# Fitting a minibinder to a DUF2442 domain

A leucine in a helix near the end of the chain marks one side of the site studied here, and a beta strand bearing a phenylalanine marks the other. The target was a DUF2442 domain-containing protein from Bacillota, possibly just one domain of it, and the binder had 70 residues. All structures and binding outcomes below come from computation, not from experiment.

Target sequence: MEGRPITKVEPMENGMLQVTFDTGNFVTVDMKPRFTGFRFGALQHSDIWNSADTDGSFVHWYKSGCPAPVAELAYDEIMKMTLGKSY

Starting binder: MKRVVRVFKKDRKIVVELSDGTEVVLFPEFPADFEGTLSFYVKDGFAHVIIKQIDPTNILSIKVEDLLNN

Backbone model:
């Protein structure tokens, strides 16, 4: 279903990602287990982790000096991670 | 006055039980192989659903007023 836009993303200490939705509801996802994996390993570097932003549909992370994101998460993926899906 | 009294899993979905016996079913479905536990606490107008597995512990935070007005 459309209409689950992301309004805020907050990369927090200890690898916790807080994602707030347009309803005002939010999730807090422990990303640490994914820092050793292929897709999200770059996030273990604090400069990249703290670069998290959103366009309303995705969370993106960036390496300094690169316009393309080094990692991203869609809304549906964030909800699945919250419910325990491993990526 | 109604309040959240239980949070549990049914048919791969999170179900919130209210004090009047009403059940609110949430949209997200657990993966079929989910092996974890649910608990909750209420703070600052949110019901914080704690989704605990061996590896990650995640929190889904839902406005209580949305649950009560359903």

In the starting model, the binder's sixth strand ran alongside target residues 24 to 30, with Ile59 and Ser61 forming backbone hydrogen bonds to target Thr28 and Phe26. Binder Ile14, Pro28, Phe30 and Pro31 gathered around the helical leucine, target Leu83. Each step made replacements in the baseline, the best design up to that point, and was compared with it.

## Step 1: Leu60Phe

Leu60Phe ranked about level with the baseline. The leucine, in the binder's sixth strand, had only grazed target Phe26, Val27 and Thr82, whereas the larger ring rested against Val27. That closer contact brought no predicted gain, and leucine stayed.

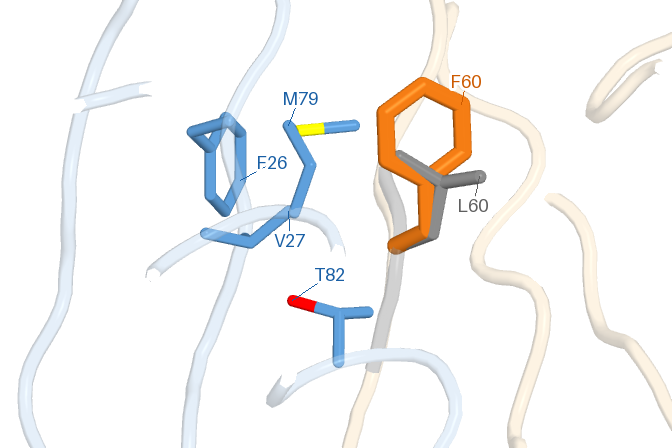
Leu60Phe near target Phe26, Val27, Met79 and Thr82, with the old side chain gray, the new one orange and target residues blue. These views use one predicted model apiece and draw its polar contacts as dashes; the text follows the consensus of the predictions, so the two can differ.

## Step 2: Pro31Lys/Ile59Leu/Ser61Glu

This combination was computed to be unfavorable and was dropped. It changed a loop proline touching target Leu83 and both strand residues paired with target Thr28 and Phe26. The variant could not be placed reliably on the target, so no single replacement could be blamed.

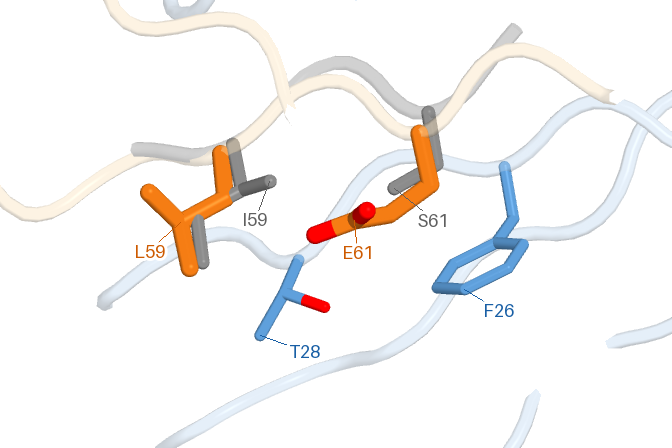
Ile59Leu and Ser61Glu beside target Phe26 and Thr28.

## Step 3: Ile14Thr/Ile59Thr/Ser61Ile

The design with Ile14Thr/Ile59Thr/Ser61Ile ranked far worse, leaving the baseline in place. Ile14, in the second strand, had touched target Leu83, while the other two positions paired with the target's strand. Trading two isoleucines for polar threonines may have cost hydrophobic packing, but no dependable pose emerged to show it.

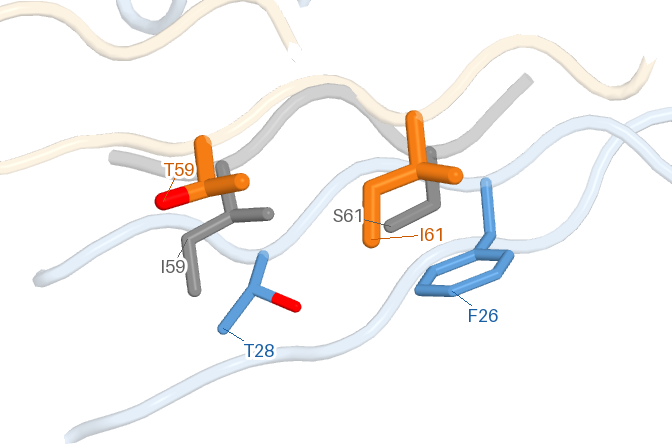
Ile59Thr and Ser61Ile opposite target Phe26 and Thr28.

## Step 4: Ser19Asp/Phe46Arg/Leu68Glu

Together these replacements were predicted to weaken binding greatly, and they were discarded. Only Phe46, in the fifth strand, had made steady target contact, lying against target Phe26. Arginine is a poor substitute in such an aromatic pairing, although the pose was uncertain and the new charges in the loop and helix could also have disturbed the binder.

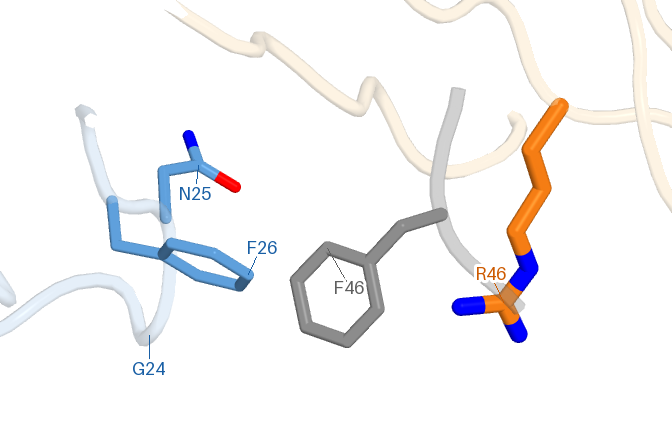
Phe46Arg near target Gly24, Asn25 and Phe26, with the variant laid onto the earlier design's pose.

## Step 5: Ser61Asp

On its own, Ser61Asp ranked worse. Aspartate kept both the backbone hydrogen bond and the packing with target Phe26, so the contacts did not explain the loss. A carboxylate may be uncomfortable beside that ring, and aspartate generally suits strands poorly. Serine was retained.

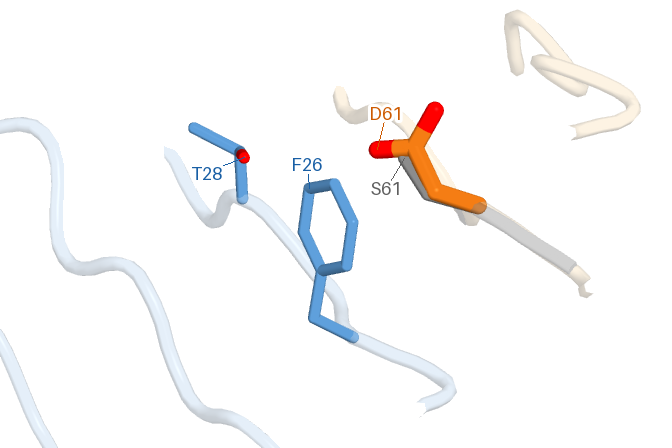
Ser61Asp next to target Phe26 and Thr28.

## Step 6: Phe30Leu/Gln53Lys/Pro56Ser

This trio was computed to be strongly favorable and became the baseline. In the binder's loop, Leu30 preserved the phenylalanine's contact with target Leu83. At the start of the sixth strand, Ser56 still touched target Asp30 but gave up the proline's contact with target Pro33.

The clearest change was in the fifth strand. Gln53 had simply leaned on target Gly84, whereas Lys53 hydrogen-bonded to the backbone of target Met81, Thr82 and Gly84. The end of a helix presents unpaired carbonyl oxygens, which suit a positively charged amine. This capping plausibly helped, though the three replacements were not tested separately.

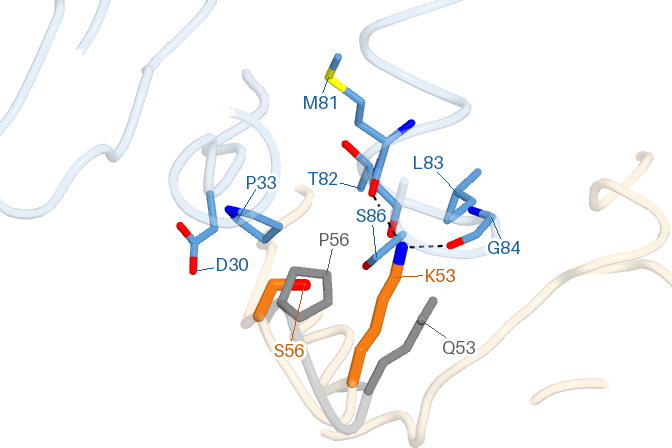
Gln53Lys and Pro56Ser among target Asp30, Pro33, Met81, Thr82, Gly84 and Ser86.

## Step 7: Asp33Thr

Asp33Thr was predicted to weaken binding. In the new baseline, this loop aspartate lay against target Gly84 and Lys85 and hydrogen-bonded to the Lys85 backbone. Threonine kept the hydrogen bonds but lost the packing, and it removed a negative charge near the target lysine. Either might have mattered, and aspartate stayed.

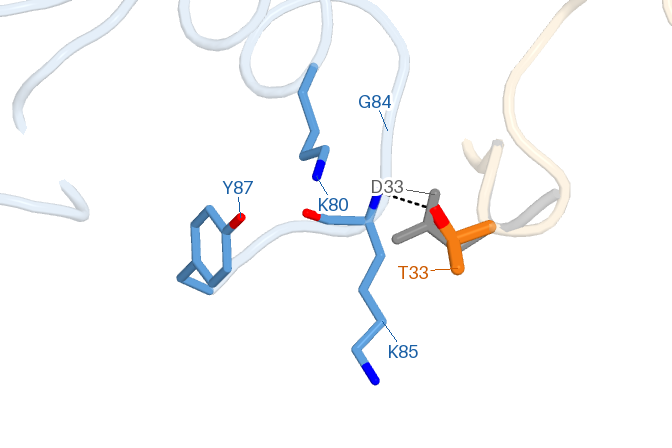
Asp33Thr near target Lys80, Gly84, Lys85 and Tyr87.

## Step 8: Phe34Met

Phe34Met ranked far worse and was rejected. The loop phenylalanine had rested on target Leu83, but methionine only brushed Leu83 and Gly84, and binder Pro31 lost its own contact with that leucine. A broad, rigid ring probably covered the leucine and supported the loop better than a flexible chain could.

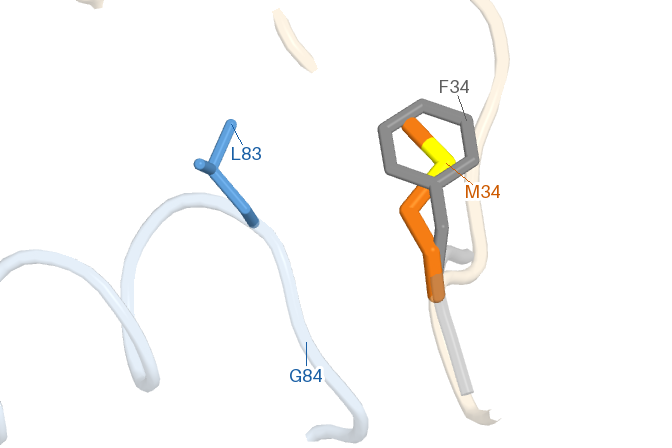
Phe34Met beside target Leu83 and Gly84.

## Step 9: Asn58Ser

The prediction for Asn58Ser was unfavorable, so asparagine remained. From the sixth strand, it had touched target Thr82 and hydrogen-bonded to the backbone of target Asp30. Serine kept only the Thr82 contact, presumably being too short to span the gap.

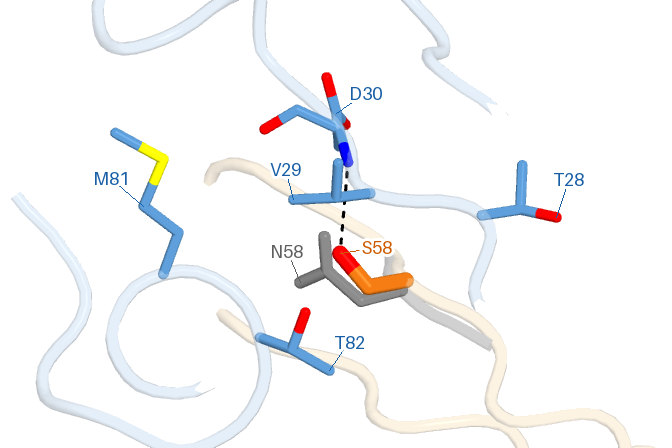
Asn58Ser among target Thr28, Val29, Asp30, Met81 and Thr82.

## Step 10: Pro31Lys

Pro31Lys, this time alone, ranked better and was carried forward. Lysine made only faint contact with target Leu83, where proline had sat firmly, and binder Ile51 also drew away from that leucine. However, binder Asp33 and Phe34 gained backbone hydrogen bonds to Leu83, and binder Leu30 reached target Met79.

Proline restricts the backbone, so removing it may have let the loop settle around the helix end. The same replacement had been part of the losing combination in step 2, on an earlier baseline, which shows how little a group's result says about each member.

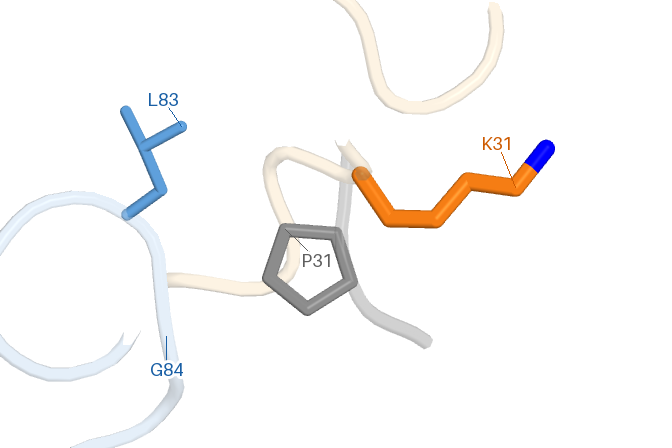
Pro31Lys near target Leu83 and Gly84.

## Step 11: Ile14Val/Leu30Ile/Asn58Asp

These conservative replacements left predicted binding essentially unchanged and were not adopted. Val14 skimmed target Leu83 as isoleucine had, and Ile30 added target Lys80 to its contacts with Met79 and Leu83. Asp58 kept the asparagine's packing on target Val29 and Thr82 and its hydrogen bond to the Asp30 backbone, consistent with reach mattering there. Elsewhere, binder Lys53, Thr57 and Leu60 lost contacts with target Gly84, Asp30 and Thr82, respectively.

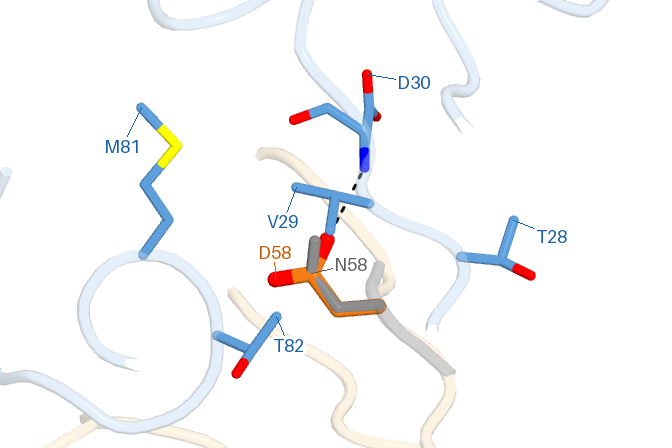
Asn58Asp among target Thr28, Val29, Asp30, Met81 and Thr82.

## Step 12: Phe46Ser/Ile51Tyr/Ile62Ser

This set was computed to be highly unfavorable and was set aside. Serines displaced Phe46, which had met target Phe26, and Ile62, which had met target Asn25. Tyrosine added bulk where Ile51 had lightly touched target Thr82 and Leu83. Stripping two large hydrophobic side chains from the sheet may have harmed the fold or the interface, but no credible complex was available to tell which.

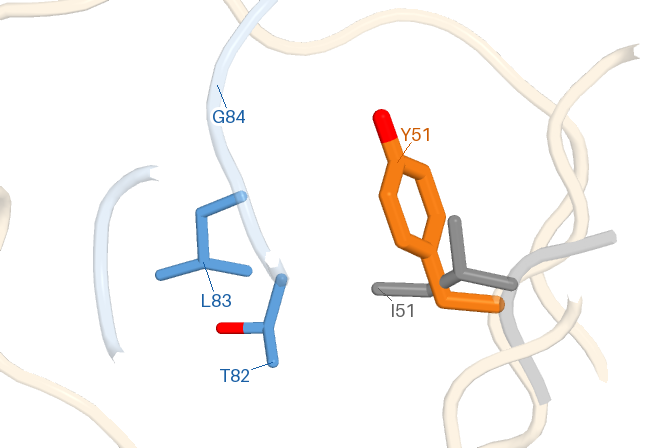
Ile51Tyr near target Thr82, Leu83 and Gly84.

## Step 13: Asp33Trp/Phe34Ile/Ser61Val

A large predicted weakening of binding followed Asp33Trp/Phe34Ile/Ser61Val, and the baseline stood. Trp33 made only glancing contact with target residues 83 to 85. Ile34 still touched target Leu83, but both loop positions lost their backbone hydrogen bonds to it, while binder Glu35 gained one, suggesting a shifted loop.

Val61 kept the serine's contacts with target Phe26. Binder Phe46 lost contact with that ring, however, as did Leu30 with target Leu83 and Lys53 with target Thr82.

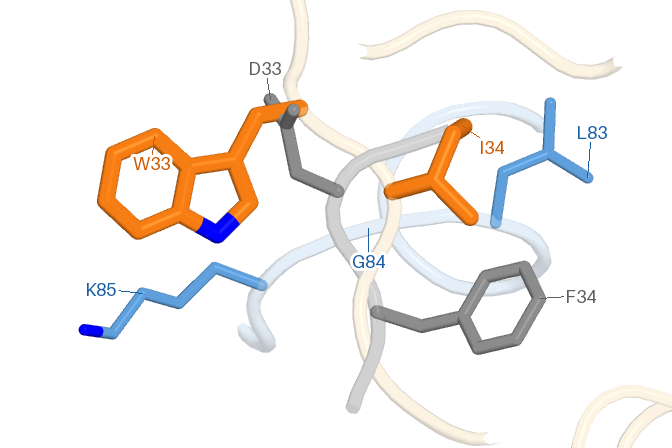
Asp33Trp and Phe34Ile beside target Leu83, Gly84 and Lys85.

## Step 14: Phe27Tyr/Asp33Asn/Lys53Leu

The variant ranked worse and was not kept. In the loop, Tyr27 lost the phenylalanine's contact with target Met79, Asn33 made no lasting target contact, and neighboring Phe34 let go of target Leu83. Leu53 touched target Gly84 but had no amine to cap the helix. Binder Asn58 picked up hydrogen bonds to the backbone of target Met81 and Thr82, apparently without making up for the combined losses.

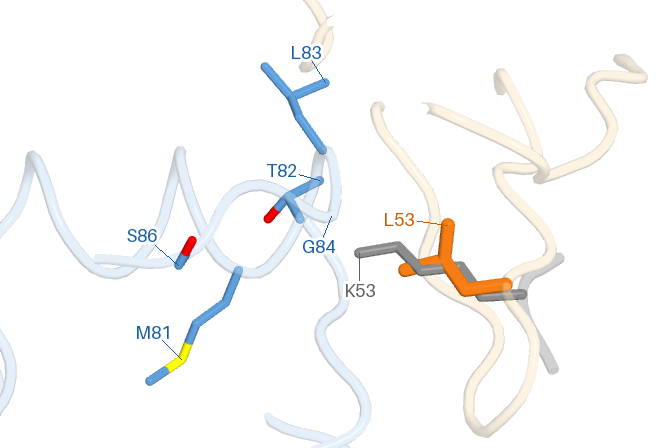
Lys53Leu near target Met81, Thr82, Leu83, Gly84 and Ser86.

## Step 15: Thr57Val

Thr57Val was computed to be roughly neutral, and threonine stayed. This sixth-strand position hydrogen-bonded to target Asp30 through its own backbone, which the similarly shaped valine did too. The hydroxyl therefore seemed dispensable.

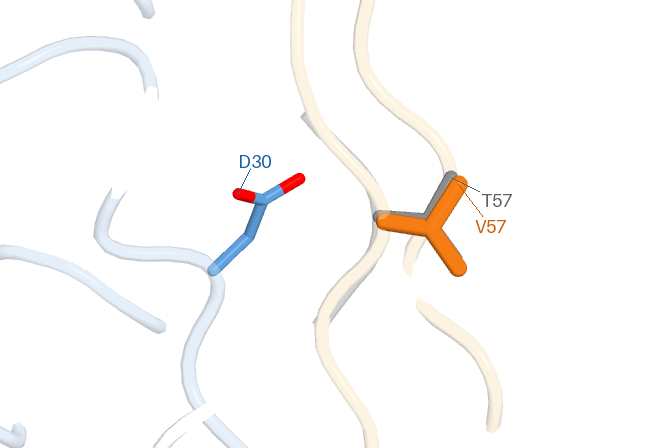
Thr57Val next to target Asp30.

## Step 16: Ala32Ser/Phe34Leu/Ser56Glu

Ala32Ser/Phe34Leu/Ser56Glu ranked far below the baseline and was dropped. Glu56 kept the contact with target Asp30, reached target Pro33 and formed a salt bridge with target Arg34. In the binder's loop, though, Ser32 lost the alanine's light touch on target Leu83, and although Leu34 still met that leucine, positions 33 and 34 no longer hydrogen-bonded to its backbone. Binder Lys53 also lost its bond to target Thr82. The salt bridge did not rescue a design whose hold on the helix end appeared disturbed.

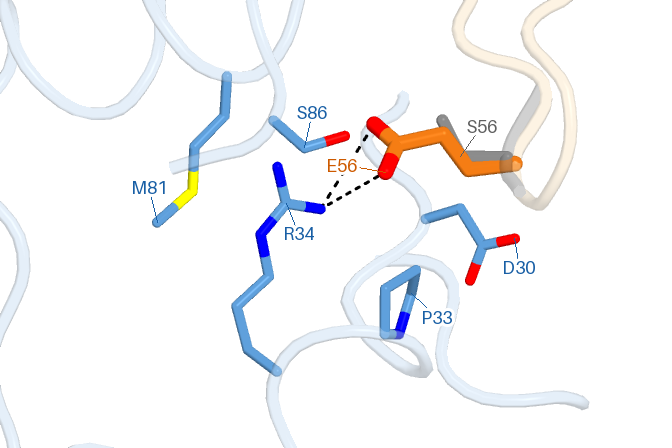
Ser56Glu among target Asp30, Pro33, Arg34, Met81 and Ser86.

## Step 17: Ile14Leu/Glu35Asp/Leu60Ile

These replacements were predicted to weaken binding and were not retained. Leu14 remained at the fringe of target Leu83. Asp35, unlike the glutamate before it, touched target Lys85 and hydrogen-bonded to target Ser86, while Ile60 added Leu83 to its contacts with target Val27 and Thr82. Yet binder Leu30 left target Met79, and Asp33 and Phe34 lost their backbone bonds to Leu83. The loop interactions gained in step 10 may have been worth more than the new contacts.

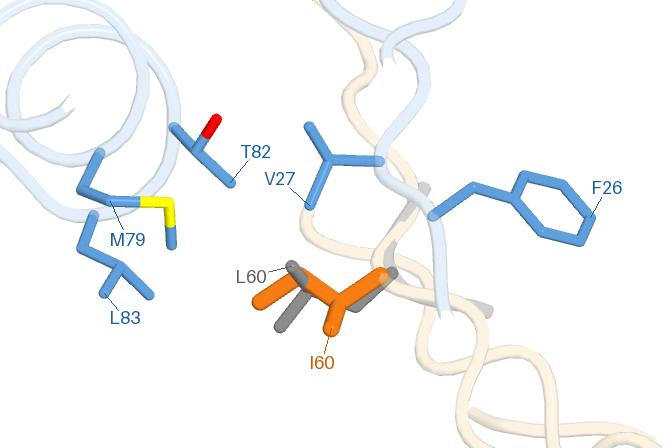
Leu60Ile among target Phe26, Val27, Met79, Thr82 and Leu83.

## Step 18: Ser61Asp

Repeated on the current baseline, Ser61Asp was again computed to be unfavorable, and serine stayed. The backbone pairing and packing with target Phe26 were still intact. Seeing the penalty on two backgrounds suggested that it belonged to the aspartate itself.

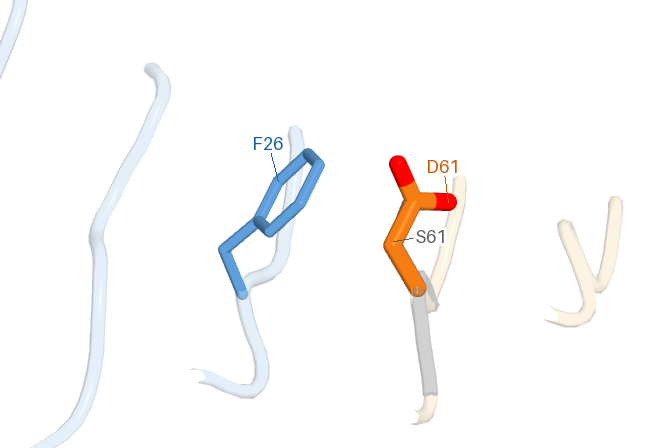
Ser61Asp against target Phe26.

## Step 19: Ala32Ile

Ala32Ile ranked worse, so alanine was kept. Isoleucine turned a marginal contact with target Leu83 into a firm one, which did not account for the decline. A bulky, beta-branched residue may have strained the binder's loop.

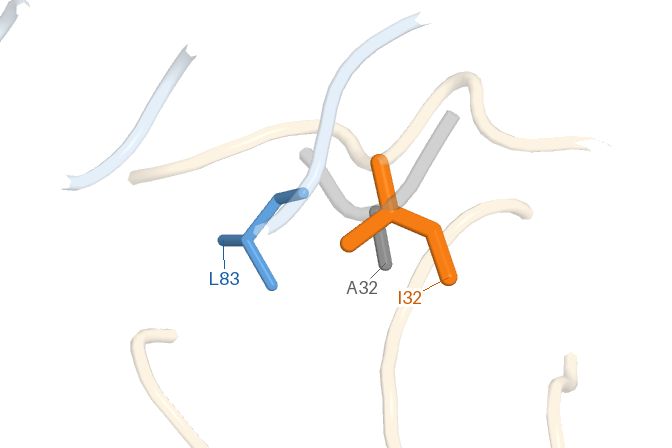
Ala32Ile beside target Leu83.

## The resulting design

The best design was the baseline from step 10, carrying Phe30Leu/Pro31Lys/Gln53Lys/Pro56Ser. It ranked far better than the start, and its interface was predicted with confidence.

Final binder: MKRVVRVFKKDRKIVVELSDGTEVVLFPELKADFEGTLSFYVKDGFAHVIIKKIDSTNILSIKVEDLLNN

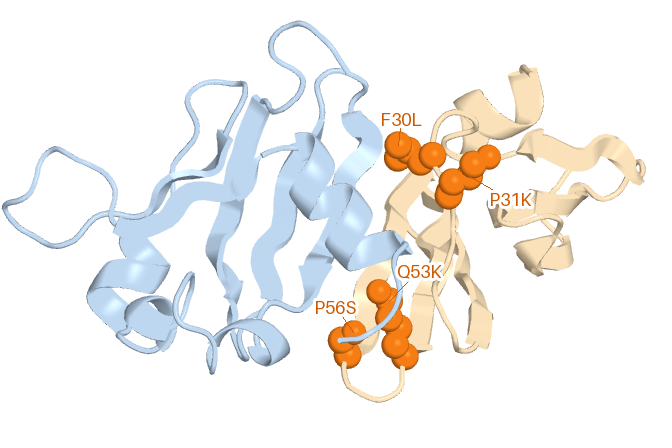
The final complex, with the target pale blue, the binder pale orange and side chains that differ from the start shown as orange spheres.

## What this target wants from a binder

The predictions favored a binder that held both the target's strand and its helix end. Along the strand, binder residues 57 to 63 supplied the pairing, with Ile59 and Ser61 bonded to the backbone of target Thr28 and Phe26. Small, neutral serine was preferred to aspartate at position 61, and position 58 appeared to need a polar side chain long enough to reach the target Asp30 backbone. Phe46 lay against target Phe26, and both designs that replaced it lost a reliable pose, though each carried other changes.

At the helix, the favored design placed hydrophobic Phe27 and Leu30 against target Met79, Leu30 and aromatic Phe34 against target Leu83, and Asp33 beside target Lys85. Lys53 offered its amine to the backbone of target Met81, Thr82 and Gly84, though its contribution was never isolated. Lysine was preferred to proline at position 31, probably because it freed the loop to hydrogen-bond with Leu83.

The predictions argued against losing the ring at position 34, adding bulk at 32, shortening 58 or putting aspartate at 61. Extra contacts at the margins did not pay off in designs that gave up the loop's backbone bonds to target Leu83.